# Mutating a nanobody against a Haloferax protein

Target, a halobacterial output domain-containing protein from Haloferax: MEPNPVPGPNGPDDDVSATFDWSSVRPSTAVVDVYAVATNQEPSVLDPLFDFIDPDALDTLVRSSVSASADGVAVSFTFADRRITVDSSGSVVVGKETTQA

Starting nanobody: QVQLVESGGGLVQAGGSLRLSCAASRSDVNIYVMGWYRQAPGKQRELVADIYSSGNTFYADSVKGRFTIARDNAKNTAYLQMNSLKPEDTAVYYCNAEIFLRGRKELWGQGTQVTVSS

Structure prediction before any mutation:
């Protein structure tokens, strides 16, 4: 059982999610935008996404919805202090602030 | 300050070709990805093509095999060769670029009209 969370300076406990049309926006752009909303920051002041995942690779994988399986692709990774899940259906979920050990 | 300067639009008959250009106003800035979006009247803006600094490209399904994107990293300039144009390609085409230096900075051109008559 996880212990009671300690309040952080900018840490709401709820996931922040949004749905996008990958024909209208790059997946990497969407990830940064949703993370900025979740943390109440401007995209221009965030750590670069490239420090955590190659945005070219992320975009390629998520956009590969025309793969032979047609089941789509989901990618999960940590961006700074949050767990990110993004999939080929258009979903971006920015999780809660990560708990330190 | 970095700006994107677009050129190359116009009116063309169906089956024809046009080449769009998008140049960053400074060559000393590393631009991670450049590309085009387009917006037709009454439709959402859609991604047309991307080219990354690595040379990797992506194309919308509607333009695959007809459009080719290229970039000259030394000039921070991208080119979109549009062949076999169809009336449904009629739109305002917007150049877009992203810089990953300290976070993300997104740049947009003012748009270039492309009109394809049948």
């Amino acid at each position: 059982m996880e212990p009671n969370p300690v309040p952080g300076p900018n840490g709401p406990d709820d996931d922040v999610s949004a749905t996008f049309d990958w024909s209208s926006v790059r997946p990497s752009t969407a990830v940064v935008d949703v993370y900025a909303v979740a943390t109440n920051q401007e995209p221009s002041v965030l750590d670069p996404l490239f420090d955590f995942i190659d945005p070219d690779a992320l975009d390629t994988l998520v956009r590969s919805s025309v793969s032979a399986s047609a089941d789509g692709v989901a990618v999960s990774f940590t961006f700074a202090d949050r767990r990110i899940t993004v999939d080929s259906s258009g979903s971006v979920v920015v999780g809660k602030e990560t708990t330190q050990a | 300050q970095v700006q994107l300067v677009e050129s190359g639009g116009g009116l063309v008959q169906a089956g024809g070709s046009l080449r769009l250009s998008c140049a960053a106003s400074r060559s000393d800035v590393n631009i991670y990805v450049m590309g085009w979006y387009r917006q037709a009247p009454g439709k959402q803006r859609e991604l047309v093509a991307d080219i990354y600094s690595s040379g990797n490209t992506f194309y919308a399904d509607s333009v695959k095999g007809r459009f080719t994107i290229a970039r000259d990293n030394a000039k921070n300039t991208a080119y979109l060769q549009m062949n076999s144009l169809k009336p449904e390609d009629t739109a305002v085409y917007y150049c877009n670029a992203e810089i990953f230096l300290r976070g993300r900075k997104e740049l947009w051109g003012q748009g270039t009209q492309v009109t394809v008559s049948s």

The target's site combines helical residues, including T29, D33, P43, F50, D56 and R63, with loop residues such as S24, R26 and D54. All structures and binding effects here are computed, not measured.

Numbering is sequential along each chain, not by an antibody scheme. Residues are the binder's unless marked as the target's. Each trial mutates the baseline, the best design so far.

## Trial 1: N56->Y

Q: In CDR2, N56 hydrogen-bonds and packs against target D56. Is binding lower or higher after N56->Y?

A: Much lower, by prediction. No reliable pose emerges, perhaps because the ring is too bulky here.

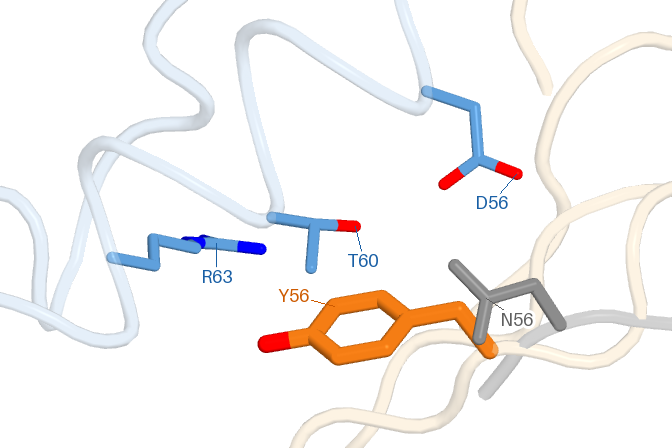
N56->Y near target D56, T60 and R63, with the old side chain gray, the new orange and target residues blue. Dashes in these pictures mark polar contacts in a single prediction; the text goes by what most predictions agree on, which may be fewer bonds.

## Trial 2: G35->Y

Q: G35 in CDR1 grazes target R26. How does G35->Y affect the favourability of binding?

A: Predicted favourability falls sharply, and placement becomes uncertain. Tyrosine may crowd the space that glycine leaves for target R26.

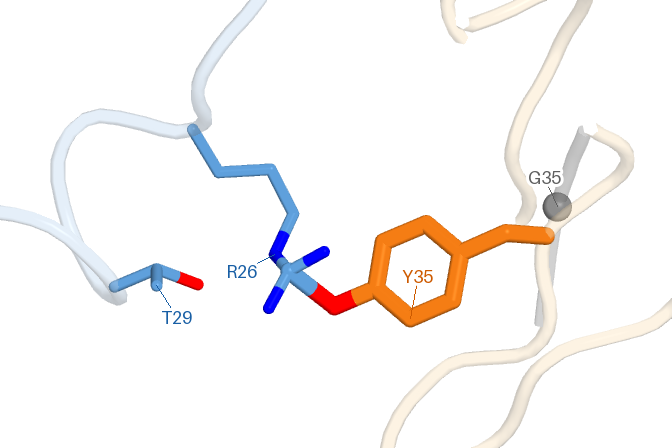
G35->Y near target R26 and T29.

## Trial 3: D50->G and F58->W

Q: In CDR2, D50 salt-bridges target R26 and R63, and F58 packs against the latter. Which way do D50->G and F58->W shift affinity?

A: Steeply downward in the model, with no dependable pose. Losing the charge is a plausible cause, though the larger ring could contribute.

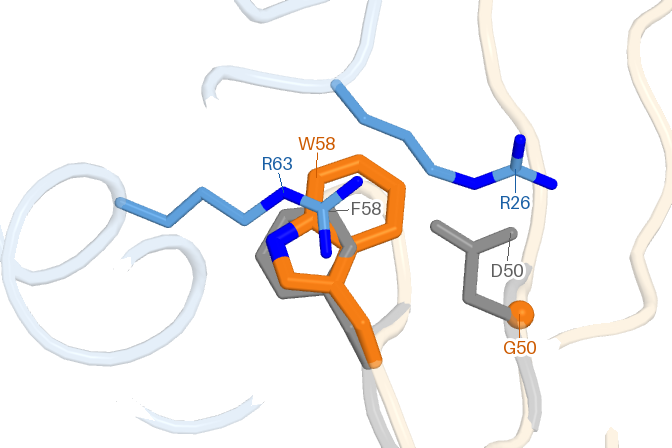
D50->G and F58->W near target R26 and R63.

## Trial 4: F58->Y and F100->Y

Q: F58 rests on target R63, and F100 in CDR3 on target P55. Do F58->Y and F100->Y make a stronger or weaker candidate?

A: Stronger, the prediction says, and both enter the baseline. Y58 keeps its partner, Y100 shifts to target P48 and F50, and R104 gains packing on target P43. CDR3 may sit better, but neither mutation can be credited alone.

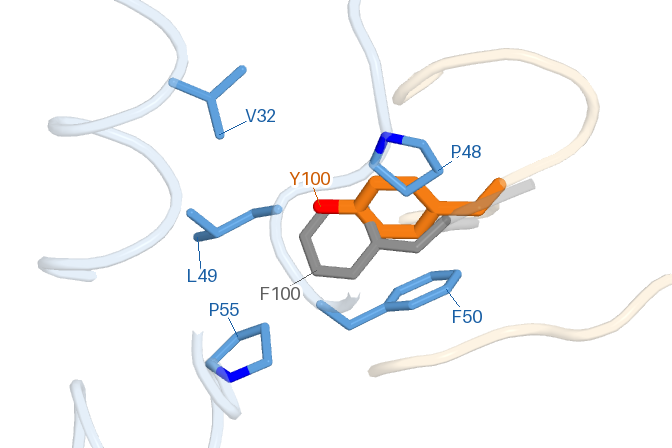
F100->Y near target P48, F50 and P55.

## Trial 5: Y58->N and R104->P

Q: Y58 packs against target R63. R104 in CDR3 salt-bridges target D33 and contacts target T29, V32 and P43. Can Y58->N with R104->P out-bind the baseline?

A: No, it is predicted to fall far short, without a trustworthy pose. Proline lacks both the charge and a backbone NH, and asparagine lacks the ring. Any of these losses could matter.

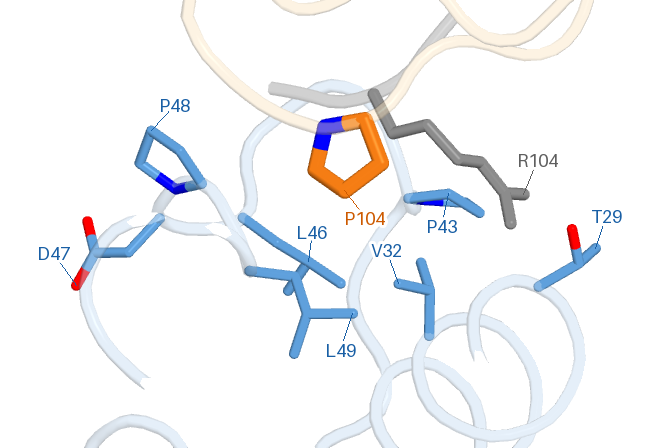
R104->P near target T29, V32 and P43.

## Trial 6: M34->W

Q: M34 in CDR1 only brushes target R26. Is M34->W a help, a hindrance or neither?

A: A predicted help, so W34 joins the baseline. It too only brushes that arginine, leaving the gain unexplained by contacts. This position usually faces the nanobody's core, so internal packing may be involved.

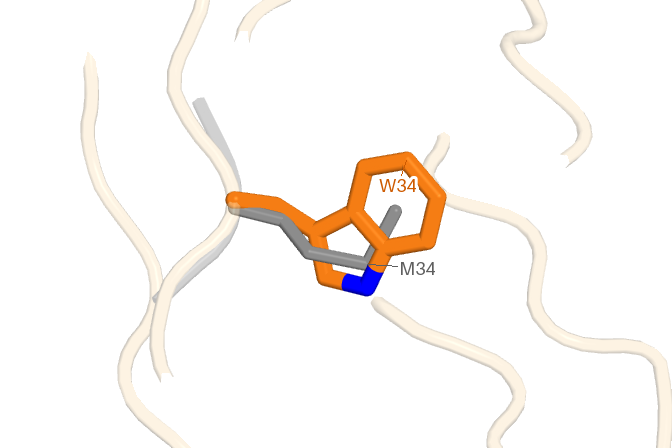
M34->W, with no target residue close enough to draw.

## Trial 7: G35->P and E98->M

Q: G35 lies by target R26, which E98 in CDR3 salt-bridges while hydrogen-bonding to target T29. Is binding lower or higher after G35->P and E98->M?

A: Far lower, as computed. Both new residues make only glancing contact. Framework Y37 gains a hydrogen bond to target R26, but Q44, R45 and L47 lose theirs to target S23 and S24. The lost charge or a proline-distorted strand could be responsible.

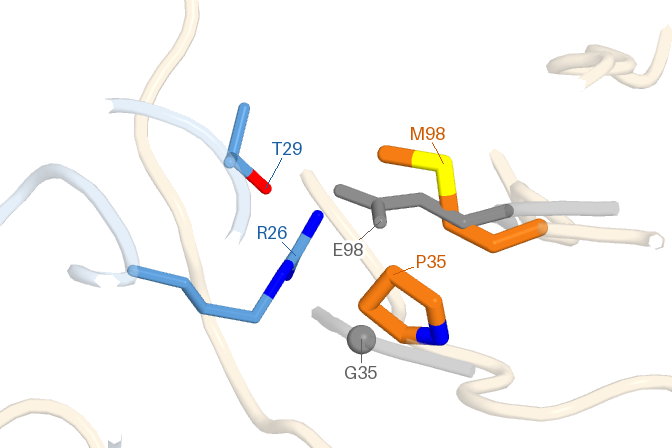
G35->P and E98->M near target R26 and T29.

## Trial 8: R104->K

Q: R104 pairs with target D33 and hydrogen-bonds to the backbones of target T29, P43 and S44. How does R104->K affect favourability?

A: It goes down in the model. Lysine keeps the salt bridge but loses the bonds to target T29 and S44. Charge alone seems insufficient, as arginine's branched tip can serve more partners.

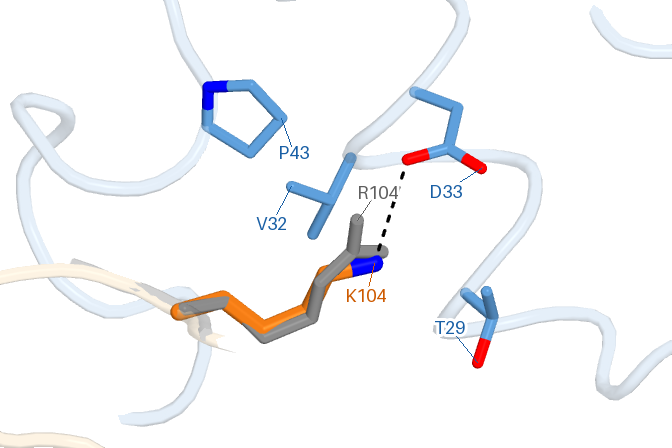
R104->K near target T29, V32, D33 and P43.

## Trial 9: Y52->K and S54->Y

Q: In CDR2, Y52 packs on target D56 and D59 and hydrogen-bonds to target D59 and R63. S54 hydrogen-bonds to target D56. Which way do Y52->K and S54->Y shift affinity?

A: Expected affinity drops greatly, and no convincing pose remains. Lysine may be repelled by the target's arginines, or tyrosine may overfill serine's place.

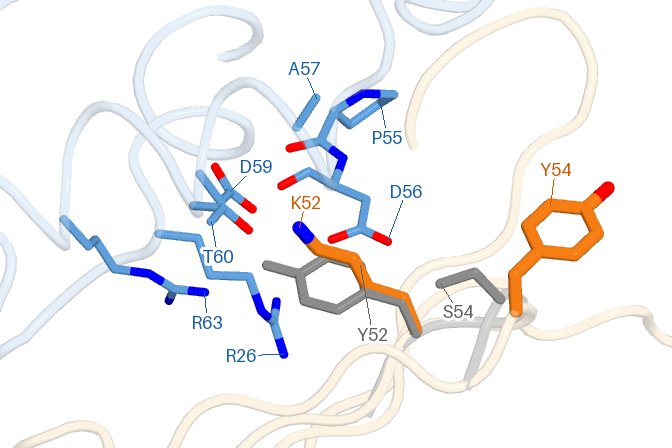
Y52->K and S54->Y near target D56, D59 and R63.

## Trial 10: Y58->N and Y100->F

Q: Y58 lies against target R63, and Y100 against target P48, L49 and F50. Do Y58->N and Y100->F make a stronger or weaker candidate?

A: Much weaker, the model suggests. N58 still meets its arginine, but F100 holds no lasting contact, and Q44 loses its bond to target S24. The hydroxyl may help seat ring 100, though its effect is not isolated.

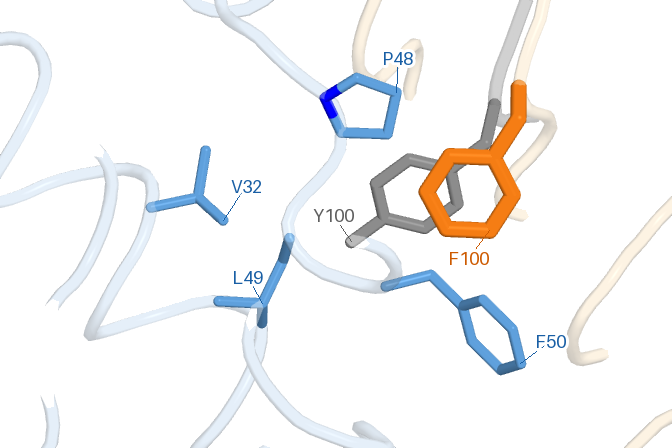
Y100->F near target P48, L49 and F50.

## Trial 11: Y58->K

Q: Y58 packs on target R63. Can Y58->K out-bind the baseline?

A: No, predicted binding falls far behind, with no secure placement. A ring can stack against arginine, whereas lysine probably repels it.

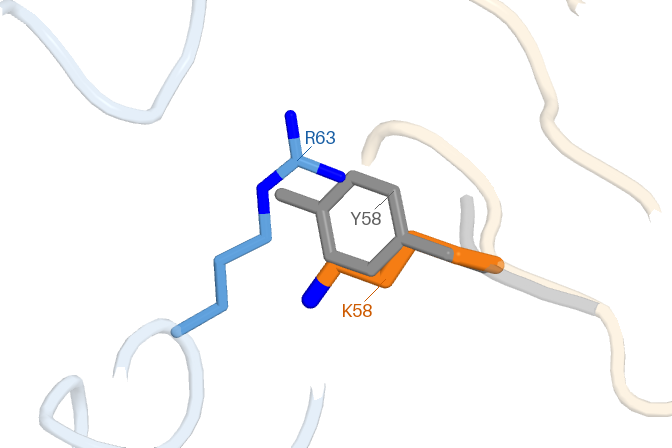
Y58->K near target R63.

## Trial 12: N56->S

Q: N56 offers target D56 a hydrogen bond and packing. Is N56->S a help, a hindrance or neither?

A: Neither, by prediction, so N56 stays. Serine loses the packing but keeps the bond, suggesting that a small donor suffices.

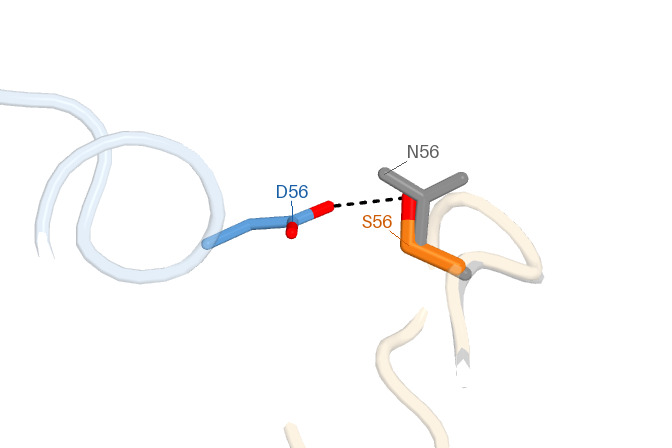
N56->S near target D56.

## Trial 13: D50->R and Y100->F

Q: D50 bridges target R26 and R63, while Y100 covers target P48, L49 and F50. Is binding lower or higher after D50->R and Y100->F?

A: Much lower in the model, which finds no reliable pose. A positive charge between two arginines is the likelier problem, though F100 may add to it.

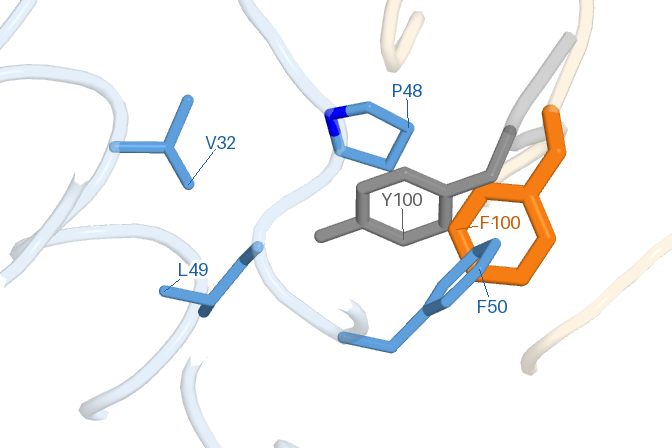
Y100->F near target V32, P48, L49 and F50.

## Trial 14: Y32->F and Y58->V

Q: Y32 in CDR1 packs on target P55 and hydrogen-bonds to target D54 and the target's D56 backbone. Y58 meets target R63. How do Y32->F and Y58->V affect favourability?

A: Computed favourability drops steeply. F32 keeps only the packing, and V58 hardly reaches its arginine. Y52 and Q44 also lose bonds, to target R63 and S24 respectively. Both the missing hydroxyl and the missing ring may count.

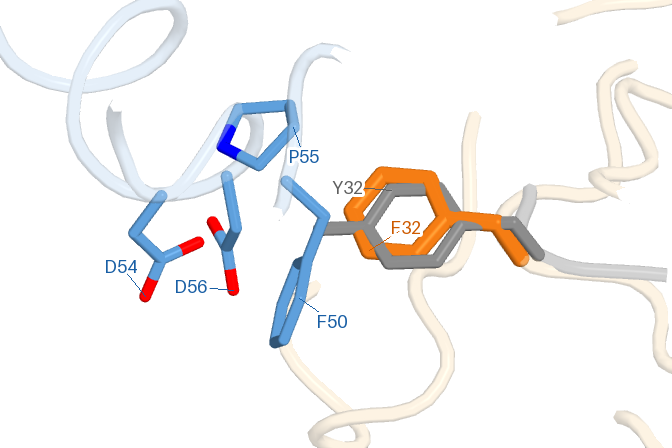
Y32->F near target D54, P55 and D56.

## Trial 15: L101->E and R102->G

Q: In CDR3, L101 has no persistent contact, and R102 skims target S44, L46, D47 and P48. Which way do L101->E and R102->G shift affinity?

A: Upward, by prediction, and both are carried forward. E101 makes no lasting contact and G102 only light ones, so contacts do not explain the gain. Glycine might ease the loop's turn, or glutamate suit an exposed position.

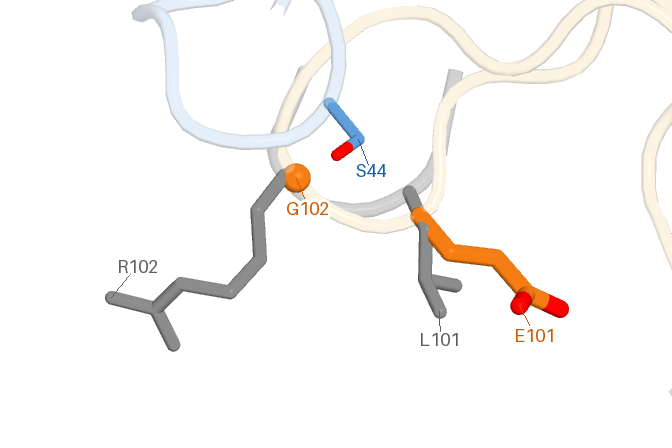
L101->E and R102->G near target S44.

## Trial 16: N56->E and R104->L

Q: N56 now hydrogen-bonds to target D56 and T60, and R104 contacts target T29, V32, D33, P43 and S44. Do N56->E and R104->L make a stronger or weaker candidate?

A: Weaker, as modelled. E56 only packs against target D56, a like charge. L104 retains target V32 and P43 but loses the rest, including the salt bridge. Y100 gains packing on target P55, apparently too little to offset the polar losses.

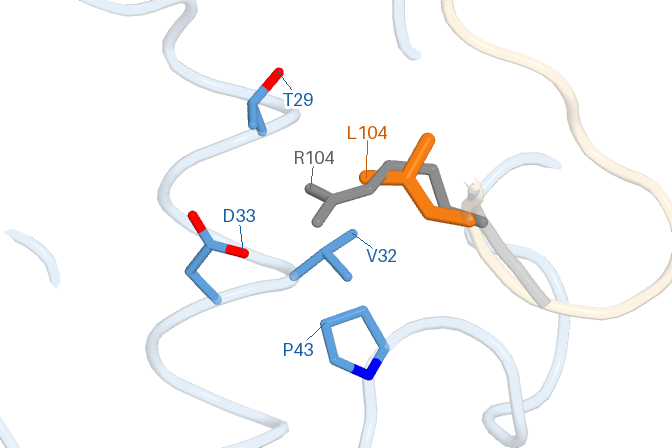
R104->L near target T29, V32, D33 and P43.

## Trial 17: D50->E and S54->A

Q: D50 pairs with target R26 and R63, and S54 bonds to target D56. Can D50->E with S54->A out-bind the baseline?

A: No, it trails badly in the prediction, lacking a credible pose. The charge survives, so glutamate's extra length or the missing serine hydroxyl may be the cause.

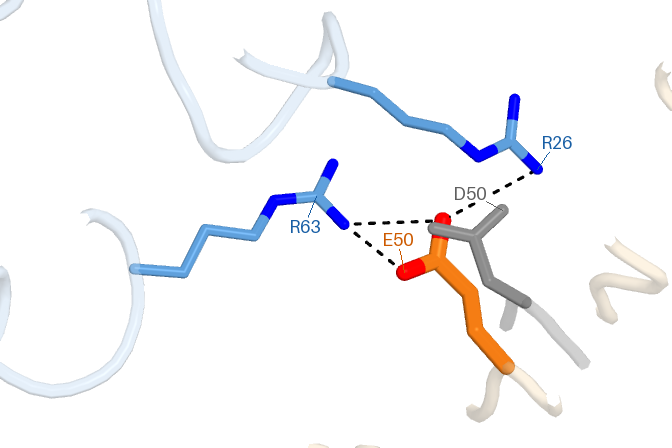
D50->E near target R26 and R63.

## Trial 18: Y58->N and R104->G

Q: Y58 leans on target R63, and R104 grips the patch around target D33 and P43. Are Y58->N and R104->G a help, a hindrance or neither?

A: A large predicted hindrance. N58 keeps its contact, but G104 has no steady partner. Q44, D50 and Y100 each lose a contact, while E106 gains a salt bridge to target R26. The interface seems to loosen well beyond the mutated positions.

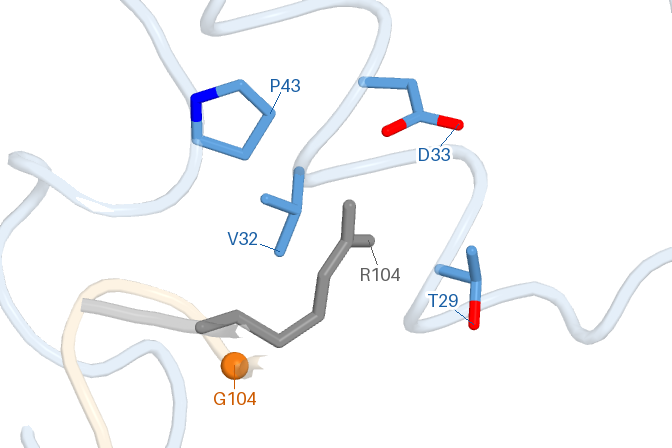
R104->G near target T29, V32, D33 and P43.

## Trial 19: D50->W and Y100->F

Q: D50 sits between target R26 and R63, and Y100 packs on target P48 and F50. Is binding lower or higher after D50->W and Y100->F?

A: Far lower, by prediction, with no settled pose. Tryptophan removes the charge and probably crowds the arginines, though F100 may share the blame.

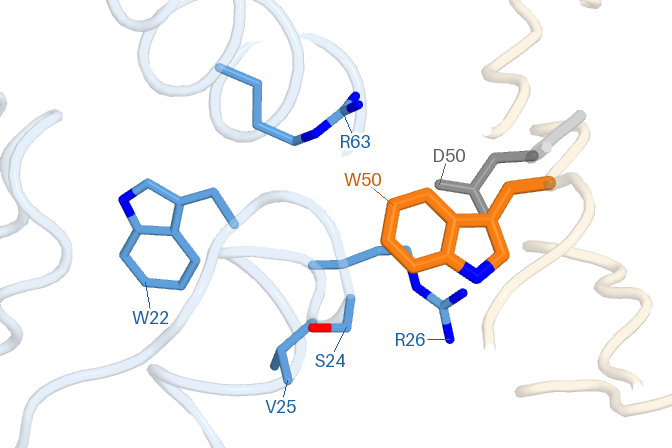
D50->W near target W22, R26 and R63.

## The resulting design

The best design comes from trial 15 and carries M34->W, F58->Y, F100->Y, L101->E and R102->G. It is predicted to bind far better than the start, with a confidently modelled interface.

Its sequence: QVQLVESGGGLVQAGGSLRLSCAASRSDVNIYVWGWYRQAPGKQRELVADIYSSGNTYYADSVKGRFTIARDNAKNTAYLQMNSLKPEDTAVYYCNAEIYEGGRKELWGQGTQVTVSS

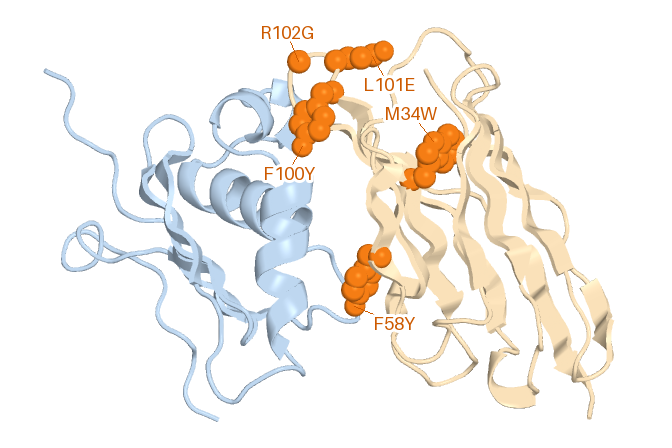
The final complex, with the target pale blue, the binder pale orange and the mutated side chains as orange spheres.

## What this target wants

The predictions favor acidic D50 and E98 facing target R26, with D50 also reaching target R63 and an aromatic ring at 58 lying against that arginine. Around target D54, D56 and D59, they favor the hydrogen bonds of Y32, Y52 and S54, plus a small donor, asparagine or serine, at 56.

In CDR3, they favor Y100 over target P48 and F50, and arginine at 104 for target D33 and the nearby backbone. G103 and framework residues Q44, R45 and L47 add further hydrogen bonds. W34 and the E101/G102 pair are favored despite little direct contact.

The predictions argue against tyrosine at 35 or 56, lysine at 58 and even the conservative lysine at 104. Replacing D50 or E98 also looks unwise, although those changes were tested only alongside other mutations.